The binder covers one face of a helix on a YCII-related domain-containing protein from Actinomyces, along with a neighboring patch of helix and loop. Small alanines and serines and a tryptophan occupy the middle of this surface, with charged side chains around them.

The target sequence is: MEIQGAPVFVINLILTENTDEKTAAEHLAAHRAWFSSHVEKGDFVLVGPRRDRERAGIIISRVTSREALDEILSEDVYFPSGAAYEVMEFTAVQGIPAVAGLLER

The starting design, a helical minibinder of 69 residues, is: SILEELKRALDAALDAEDPREAGFEANDRALAAIEKSGDSLAEKKRRRIRAFALLDEHFEKAREKARNQ

Folding the sequences together gives this model.
């Protein structure tokens, strides 16, 4: 059985930056606006903090390629060394109606 | 400067029909201008960080204005 669908990226983002309070606040503000902009553009389909780990978040993204994703990640204030970005890629085979848009026809 | 122009555009965006969308559009123009500048990569990164931080501040102001209406 051949499984088809557009690739979906899962990004496990873990903050590693340690800096002064003023810089940290500016960087967090920049980070929030960055992922909000990409939600608005349709690049990120879900973004949120991890409940099981502080200073960590999940991004679910659908963009055309890993290269396109890497370019987007490079805009994040924490890139490349202020956070660890673990990227996993999978094919959305099935889903409930709320996420049917992740399944390509 | 690019950042001063962005600050002015974000102030105007608060009075737009859709303040969030106007803010996104202003920020995209600033990011494009930063990319096209002749500045070093490090300087472009610093300005991009500042631009996004200004946009985040704009989102907070837009939420506050909507709540007061």
């Amino acid at each position: 059985m051949e499984i088809q669908g557009a690739p979906v990226f899962v990004i496990n983002l873990i903050l590693t930056e340690n800096t002064d309070e003023k810089t940290a606040a500016e960087h967090l503000a920049a980070h929030r606006a960055w992922f909000s902009s990409h939600v608005e553009k349709g690049d990120f389909v879900l973004v949120g903090p991890r409940r099981d780990r502080e200073r960590a978040g999940i991004i679910i993204s659908r963009v055309t390629s890993r290269e396109a994703l890497d370019e987007i990640l490079s805009e994040d204030v924490y890139f490349p060394s202020g956070a660890a970005y673990e990227v996993m890629e999978f094919t959305a085979v099935q889903g409930i109606p709320a996420v049917a848009g992740l399944l390509e026809r | 400067s690019i950042l001063e122009e962005l600050k002015r555009a974000l102030d105007a965006a608060l009075d737009a029909e859709d303040p969030r969308e106007a803010g996104f559009e202003a920020n995209d123009r600033a990011l494009a201008a930063i990319e096209k500048s002749g500045d070093s990569l490090a300087e472009k990164k610093r300005r991009r960080i500042r631009a996004f931080a200004l946009l985040d501040e704009h989102f907070e102001k837009a939420r506050e204005k909507a709540r007061n209406q």

All structures and changes in binding described here come from computation, and none has been checked by experiment. Each variant is made from the reference, meaning the best design so far, and is compared with it. The starting design is the first reference.

Q: What does Phe24→Tyr/Asp56→Glu do to the binder?

A: Predicted binding is much weaker. In the reference, Phe24 on binder helix 2 lies against target Ser36, Ser37 and Glu40, while Asp56 on helix 3 touches target Ala29 and forms a salt bridge with target Arg32. Although both substitutions are conservative, the variant cannot be placed reliably on the target, and their effects cannot be separated.

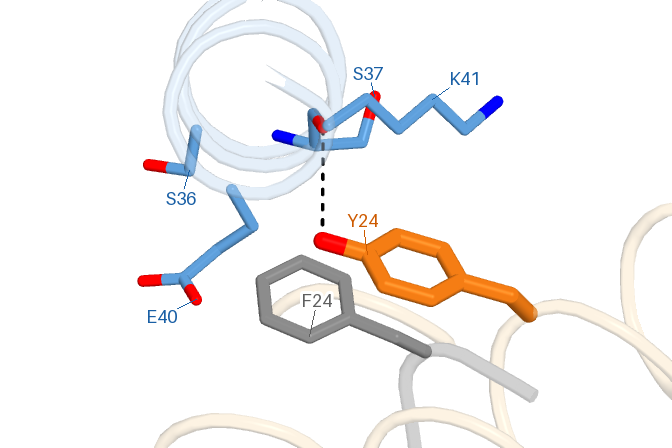
Phe24→Tyr near target Ser36, Ser37, Glu40 and Lys41, with the old side chain in gray, the new one in orange and target residues in blue. Each close-up shows one of several predicted models, with close polar atoms joined by dashes; the description keeps to bonds found in a majority of the models.

Q: How does Asp56→Met fare?

A: It is predicted to bind far more weakly, and no dependable model of the complex emerges. Methionine is uncharged and cannot replace the salt bridge to target Arg32, which is a likely reason.

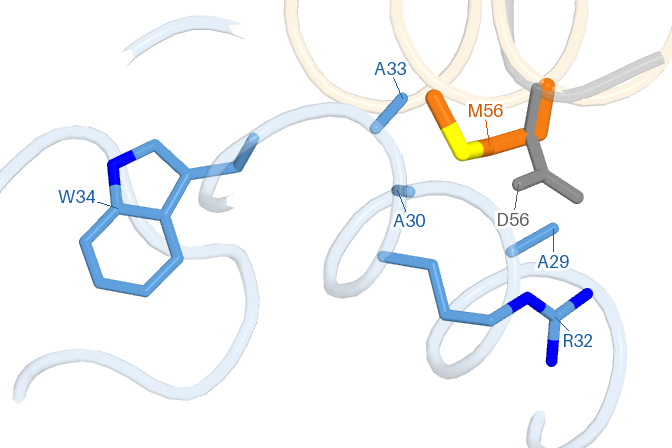
Asp56→Met laid onto the reference pose, near target Ala29, Arg32 and Ala33.

Q: What about two aromatic rings on helix 3, with Leu55→Tyr/Asp56→Tyr?

A: Computed binding is much weaker. Binder Leu55 ordinarily rests on target Ala33, beside the charge pair made by Asp56. The tyrosines remove that charge and may crowd the target helix, though the variant's placement is too uncertain to show this.

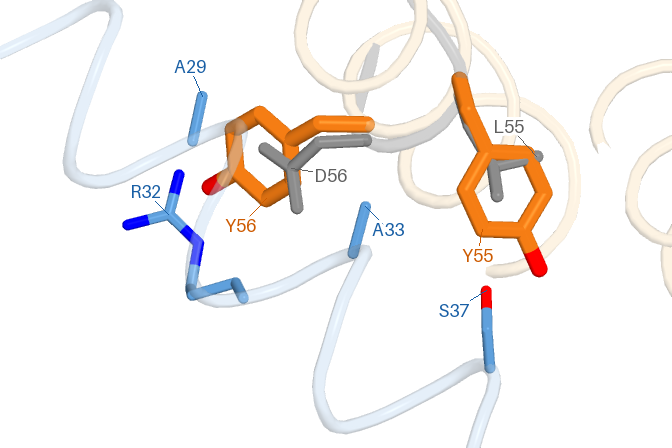
Leu55→Tyr/Asp56→Tyr laid onto the reference pose, with target Ala29, Arg32, Ala33 and Ser37.

Q: What follows from Phe24→Val/Ala53→Val?

A: The pair greatly weakens predicted binding. It removes the ring that covers target Ser36, Ser37 and Glu40, and enlarges a helix 3 residue that only grazes target Glu26, Ala29 and Ala30. With no trustworthy bound arrangement, the loss cannot be assigned to either valine.

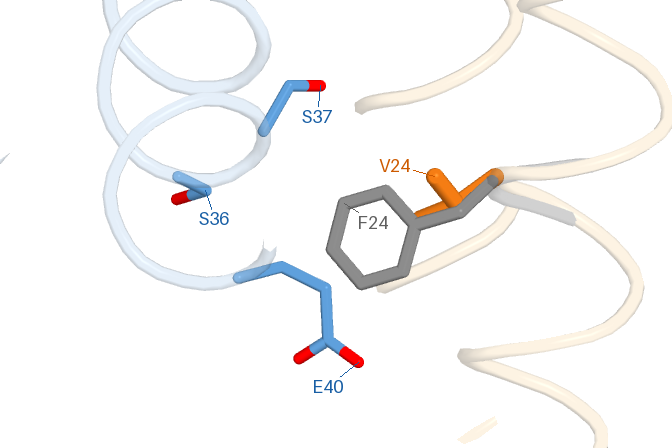
Phe24→Val laid onto the reference pose, beside target Ser36, Ser37 and Glu40.

Q: How does Asp28→Asn/Ala53→Glu compare?

A: Binding is expected to be far weaker, and the binder's position is unresolved. Asp28 on helix 2 forms a salt bridge with target Lys41, which neutral asparagine cannot keep. Glutamate at binder position 53 would also bring a negative charge near target Glu26. Either effect could contribute.

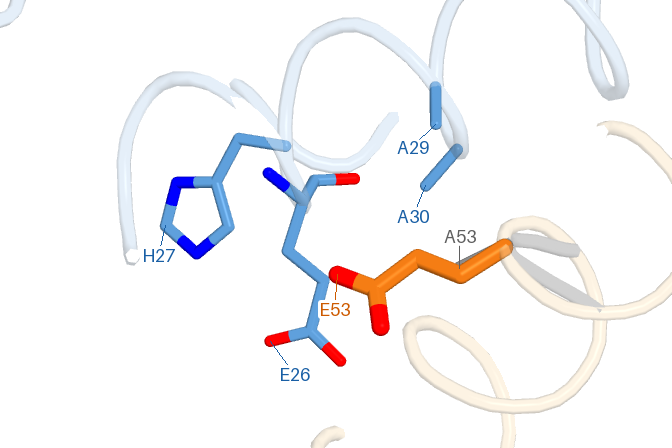
Ala53→Glu laid onto the reference pose, near target Glu26, His27, Ala29 and Ala30.

Q: What is the effect of Arg20→Lys on helix 2?

A: Predicted binding is weaker. The arginine just brushes target Ser36, and the lysine makes no consistent contact. The charge is unchanged, so arginine's reach or shape may matter, but so faint a contact explains little.

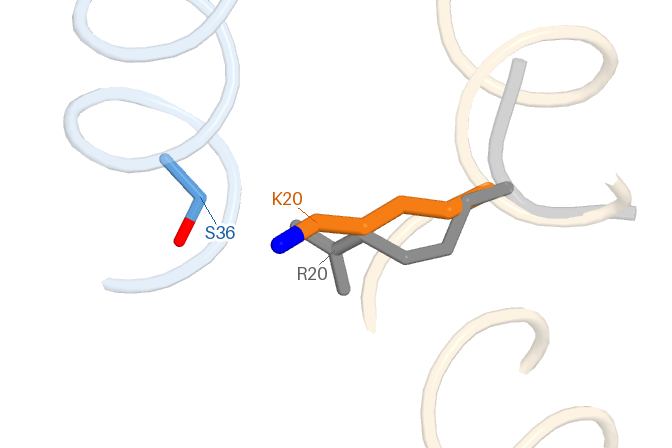
Arg20→Lys beside target Ser36.

Q: What happens with Phe52→Tyr on helix 3?

A: Predicted binding is much stronger, and this variant becomes the reference. Both rings sit against target Ala30, Ala33 and Trp34 at the center of the site, so the contacts do not explain the gain. Tyrosine plausibly preserves the nonpolar fit while offering a hydroxyl to polar groups at the edge of the patch.

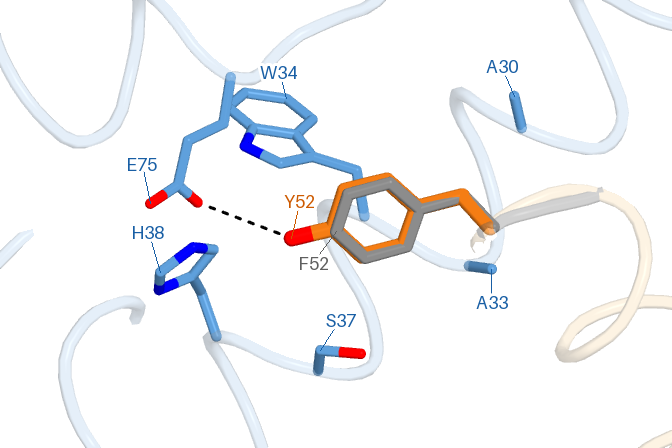
Phe52→Tyr among target Ala30, Ala33, Trp34, Ser37, His38 and Glu75.

Q: And Tyr52→Ile at the same position?

A: Modelled binding becomes far weaker, with no well-defined docking. Isoleucine is hydrophobic, but it is shorter and branched, and probably cannot span target Ala30, Ala33 and Trp34 as either flat ring does. The binder keeps Tyr52.

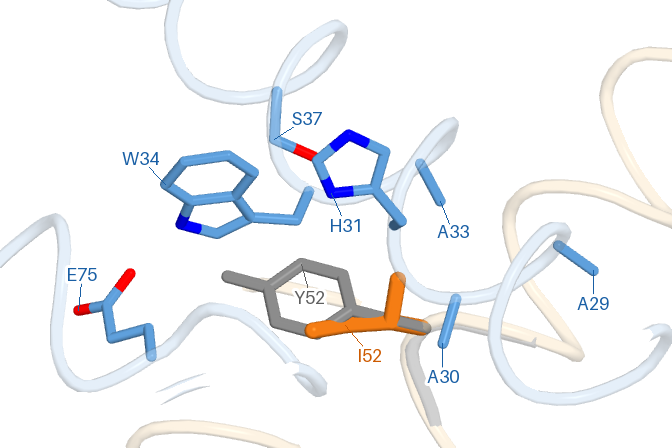
Tyr52→Ile laid onto the reference pose, with target Ala30, Ala33, Trp34 and Glu75.

Q: What does Ala53→Val do by itself?

A: It strengthens predicted binding and joins Tyr52 in the reference. Where alanine hardly reaches the target, valine settles against target Ala30. A salt bridge between binder Arg50 and target Glu26 is lost, so the closer nonpolar fit appears to outweigh it. The earlier variant containing this substitution differs in also having Val24 and Phe52.

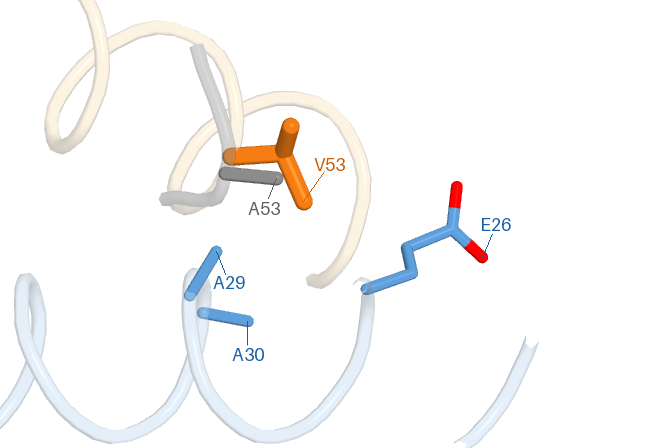
Ala53→Val facing target Glu26, Ala29 and Ala30.

Q: How does the binder respond to Ile49→Val/Leu55→Phe on helix 3?

A: Its computed binding is much weaker. Each position keeps its partner, target Val77 for residue 49 and target Ala33 for residue 55, but binder Phe59 loses contact with target Ser36. The altered side-chain sizes may shift how the helix sits, though this pair alone cannot show which substitution matters.

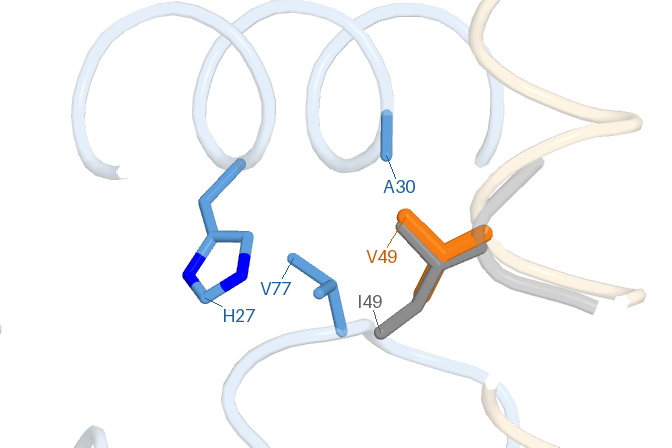
Ile49→Val near target His27, Ala30 and Val77.

Q: What comes of Asp56→Ala?

A: The prediction is for much weaker binding. Alanine still touches target Ala29, but the salt bridge to target Arg32 is gone. Binder Phe24 also loses target Lys41, and binder Phe59 loses target Ser36, suggesting that the charge pair helps to seat both binder helices.

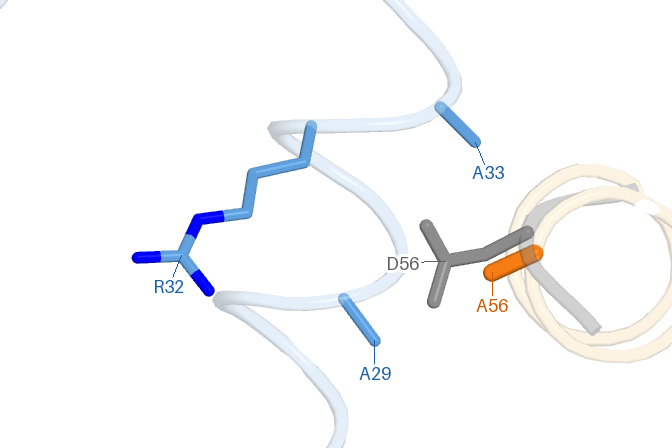
Asp56→Ala beside target Ala29, Arg32 and Ala33.

Q: Where does Arg48→Leu/Val53→Ala leave the design?

A: Predicted binding is far weaker, and the complex has no reliable geometry. In the reference, Arg48 on helix 3 lies against target Glu75 and Val53 against target Ala30. Restoring alanine only undoes an earlier, more moderate gain, so replacing the arginine with a nonpolar residue probably adds to the loss.

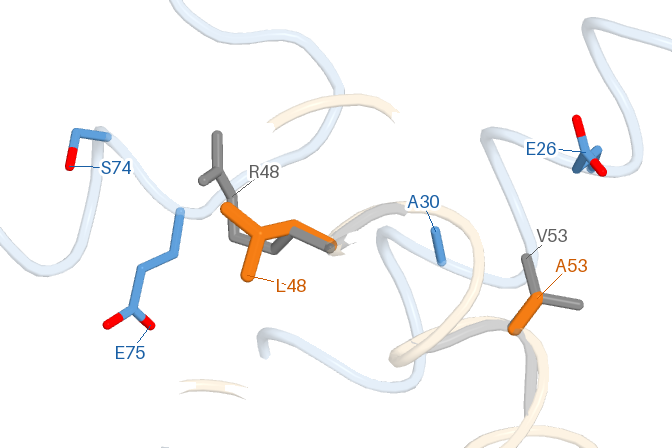
Arg48→Leu/Val53→Ala laid onto the reference pose, with target Glu26, Ala30, Ser74 and Glu75.

Q: What does Asp56→Val give?

A: It gives much weaker modelled binding and leaves the binder's placement in doubt. Valine offers nonpolar surface to target Ala29 but no charge to target Arg32. Methionine, alanine and valine differ in size yet fare alike here, which points to the missing carboxylate.

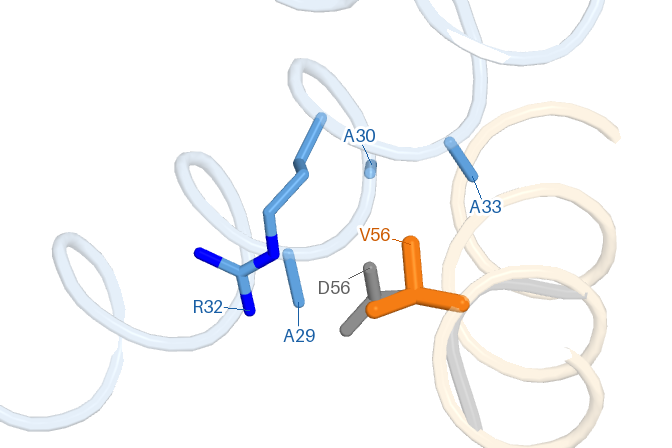
Asp56→Val laid onto the reference pose, near target Ala29, Ala30, Arg32 and Ala33.

Q: How does Ile49→Lys turn out?

A: Binding is predicted to be far weaker. The isoleucine makes a hydrophobic contact with Val77 in a target loop. No clear bound structure is found with lysine, whose charge may be costly to bury there despite the nearby target Glu26.

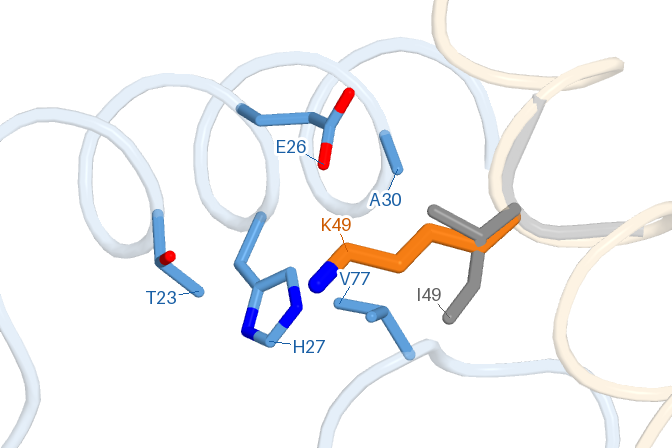
Ile49→Lys laid onto the reference pose, near target Glu26, His27, Ala30 and Val77.

Q: What about Lys45→Ile, one turn earlier on helix 3?

A: Expected binding is much weaker, and the variant has no settled position on the target. Lys45 forms a hydrogen bond to the backbone of target Phe79. An isoleucine side chain cannot donate such a bond, so this end of the helix may lose its hold on the loop.

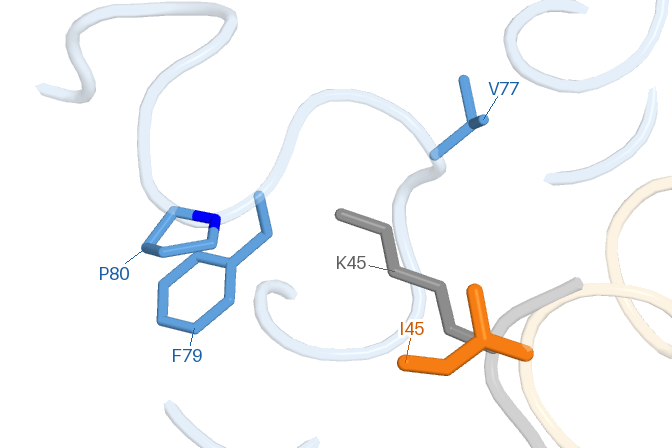
Lys45→Ile beside target Val77, Phe79 and Pro80.

Q: What does Leu55→Phe do alone?

A: It makes predicted binding much weaker. Phenylalanine meets target Ala33 as leucine does, but binder Phe59 again parts from target Ser36. This substitution is therefore enough to produce the kind of loss seen when it is paired with Ile49→Val. The larger ring may prop the helix away from the target.

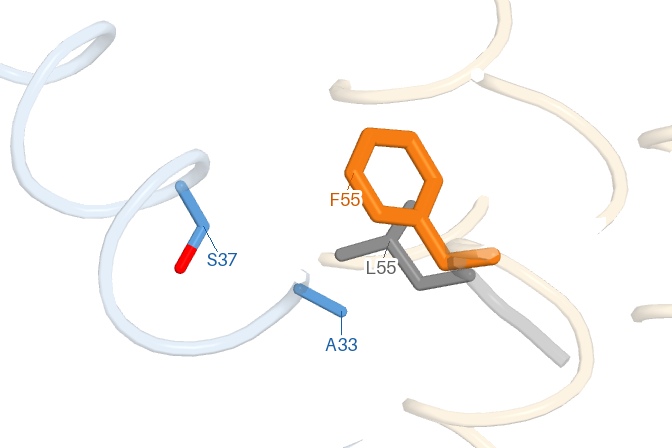
Leu55→Phe facing target Ala33 and Ser37.

Q: What results from Glu21→Arg/Phe24→Val on helix 2?

A: Predicted binding is stronger, and both substitutions pass into the reference. Glu21 has no lasting contact in the preceding design, whereas Arg21 forms a hydrogen bond to the backbone of target Glu40. Val24 keeps the ring's contacts with target Glu40 and Lys41 and adds target Ser37. A positive charge plausibly suits this acidic spot, although binder Asp18 now sits near the like charge of target Glu40. Neither substitution is tested alone, so the gain belongs to the pair.

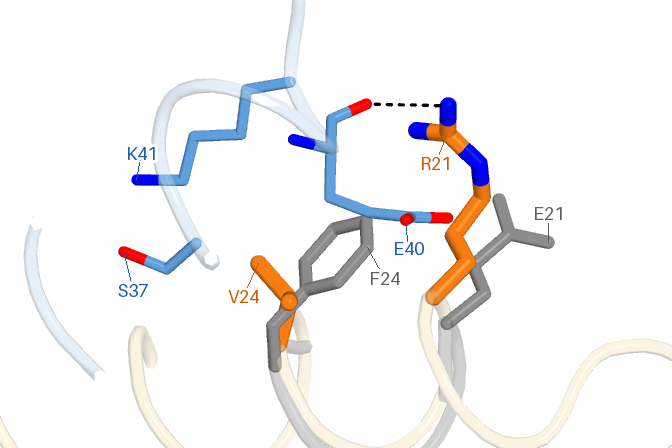
Glu21→Arg/Phe24→Val with target Ser37, Glu40 and Lys41.

Q: How does Asp28→Pro/Leu55→Val fare?

A: Computed binding is far weaker, with no credible bound arrangement. Proline gives up the salt bridge to target Lys41 and may distort binder helix 2, while the shorter valine may fall short of target Ala33. Their separate shares are unknown, and the reference stays as it is.

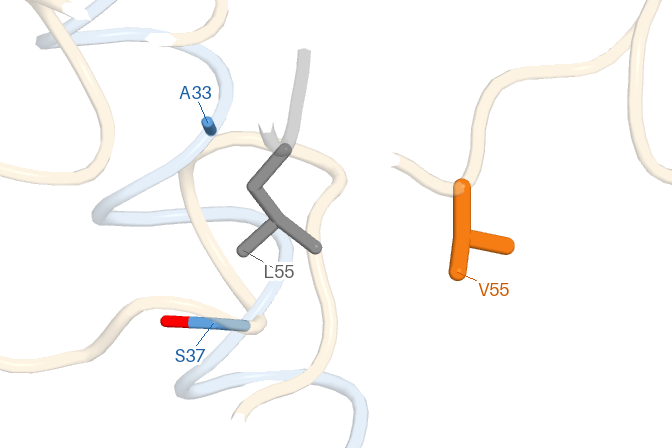
Leu55→Val laid onto the reference pose, near target Ala33 and Ser37.

Q: Which design ranks highest overall?

A: It is the one carrying Glu21→Arg/Phe24→Val/Phe52→Tyr/Ala53→Val, whose predicted binding is much stronger than that of the starting design.

Its sequence is: SILEELKRALDAALDAEDPRRAGVEANDRALAAIEKSGDSLAEKKRRRIRAYVLLDEHFEKAREKARNQ

Its interface is modelled with confidence. Here binder Tyr52 also touches target Glu75 and forms a hydrogen bond to it, a possible reason for its advantage over phenylalanine, and binder Arg20 forms a salt bridge with target Glu40. The design includes the same two valines that greatly weaken predicted binding in the starting sequence, so their effect appears to depend on the residues around them.

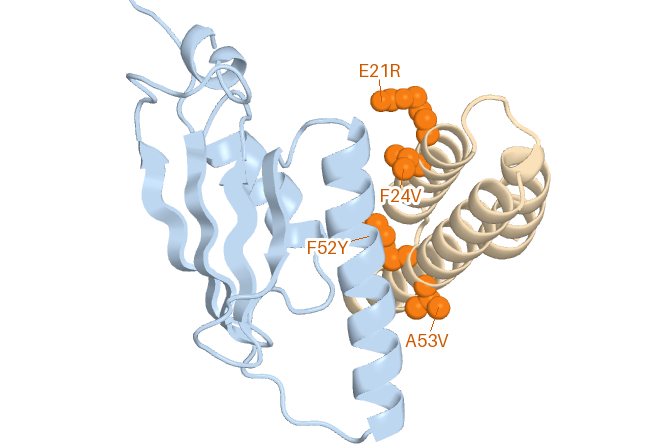
The whole final complex, with the target in pale blue, the binder in pale orange and the side chains that differ from the start as orange spheres.

Q: What does this target want from a binder?

A: The predictions favor a closely fitted nonpolar center on binder helix 3. Tyrosine at 52 covers target Ala30, Ala33 and Trp34, valine at 53 meets target Ala30, and isoleucine at 49 meets target Val77. Leucine at 55 and phenylalanine at 59 rest on target Ala33, with the latter also reaching target Ser36.

Around this center they favor matched polar groups, most clearly aspartate at binder position 56 opposite target Arg32. Lysine at 45 bonds to the target loop backbone, and aspartate at 28 pairs with target Lys41, though position 28 is only ever changed alongside another. Near target Glu40, the preferred combination is arginine at binder positions 20 and 21 with valine at 24.

The predictions argue against an uncharged residue at binder position 56, isoleucine in place of the ring at 52, an aromatic ring at 55, lysine at 20 or 49, and loss of the hydrogen-bond donor at 45.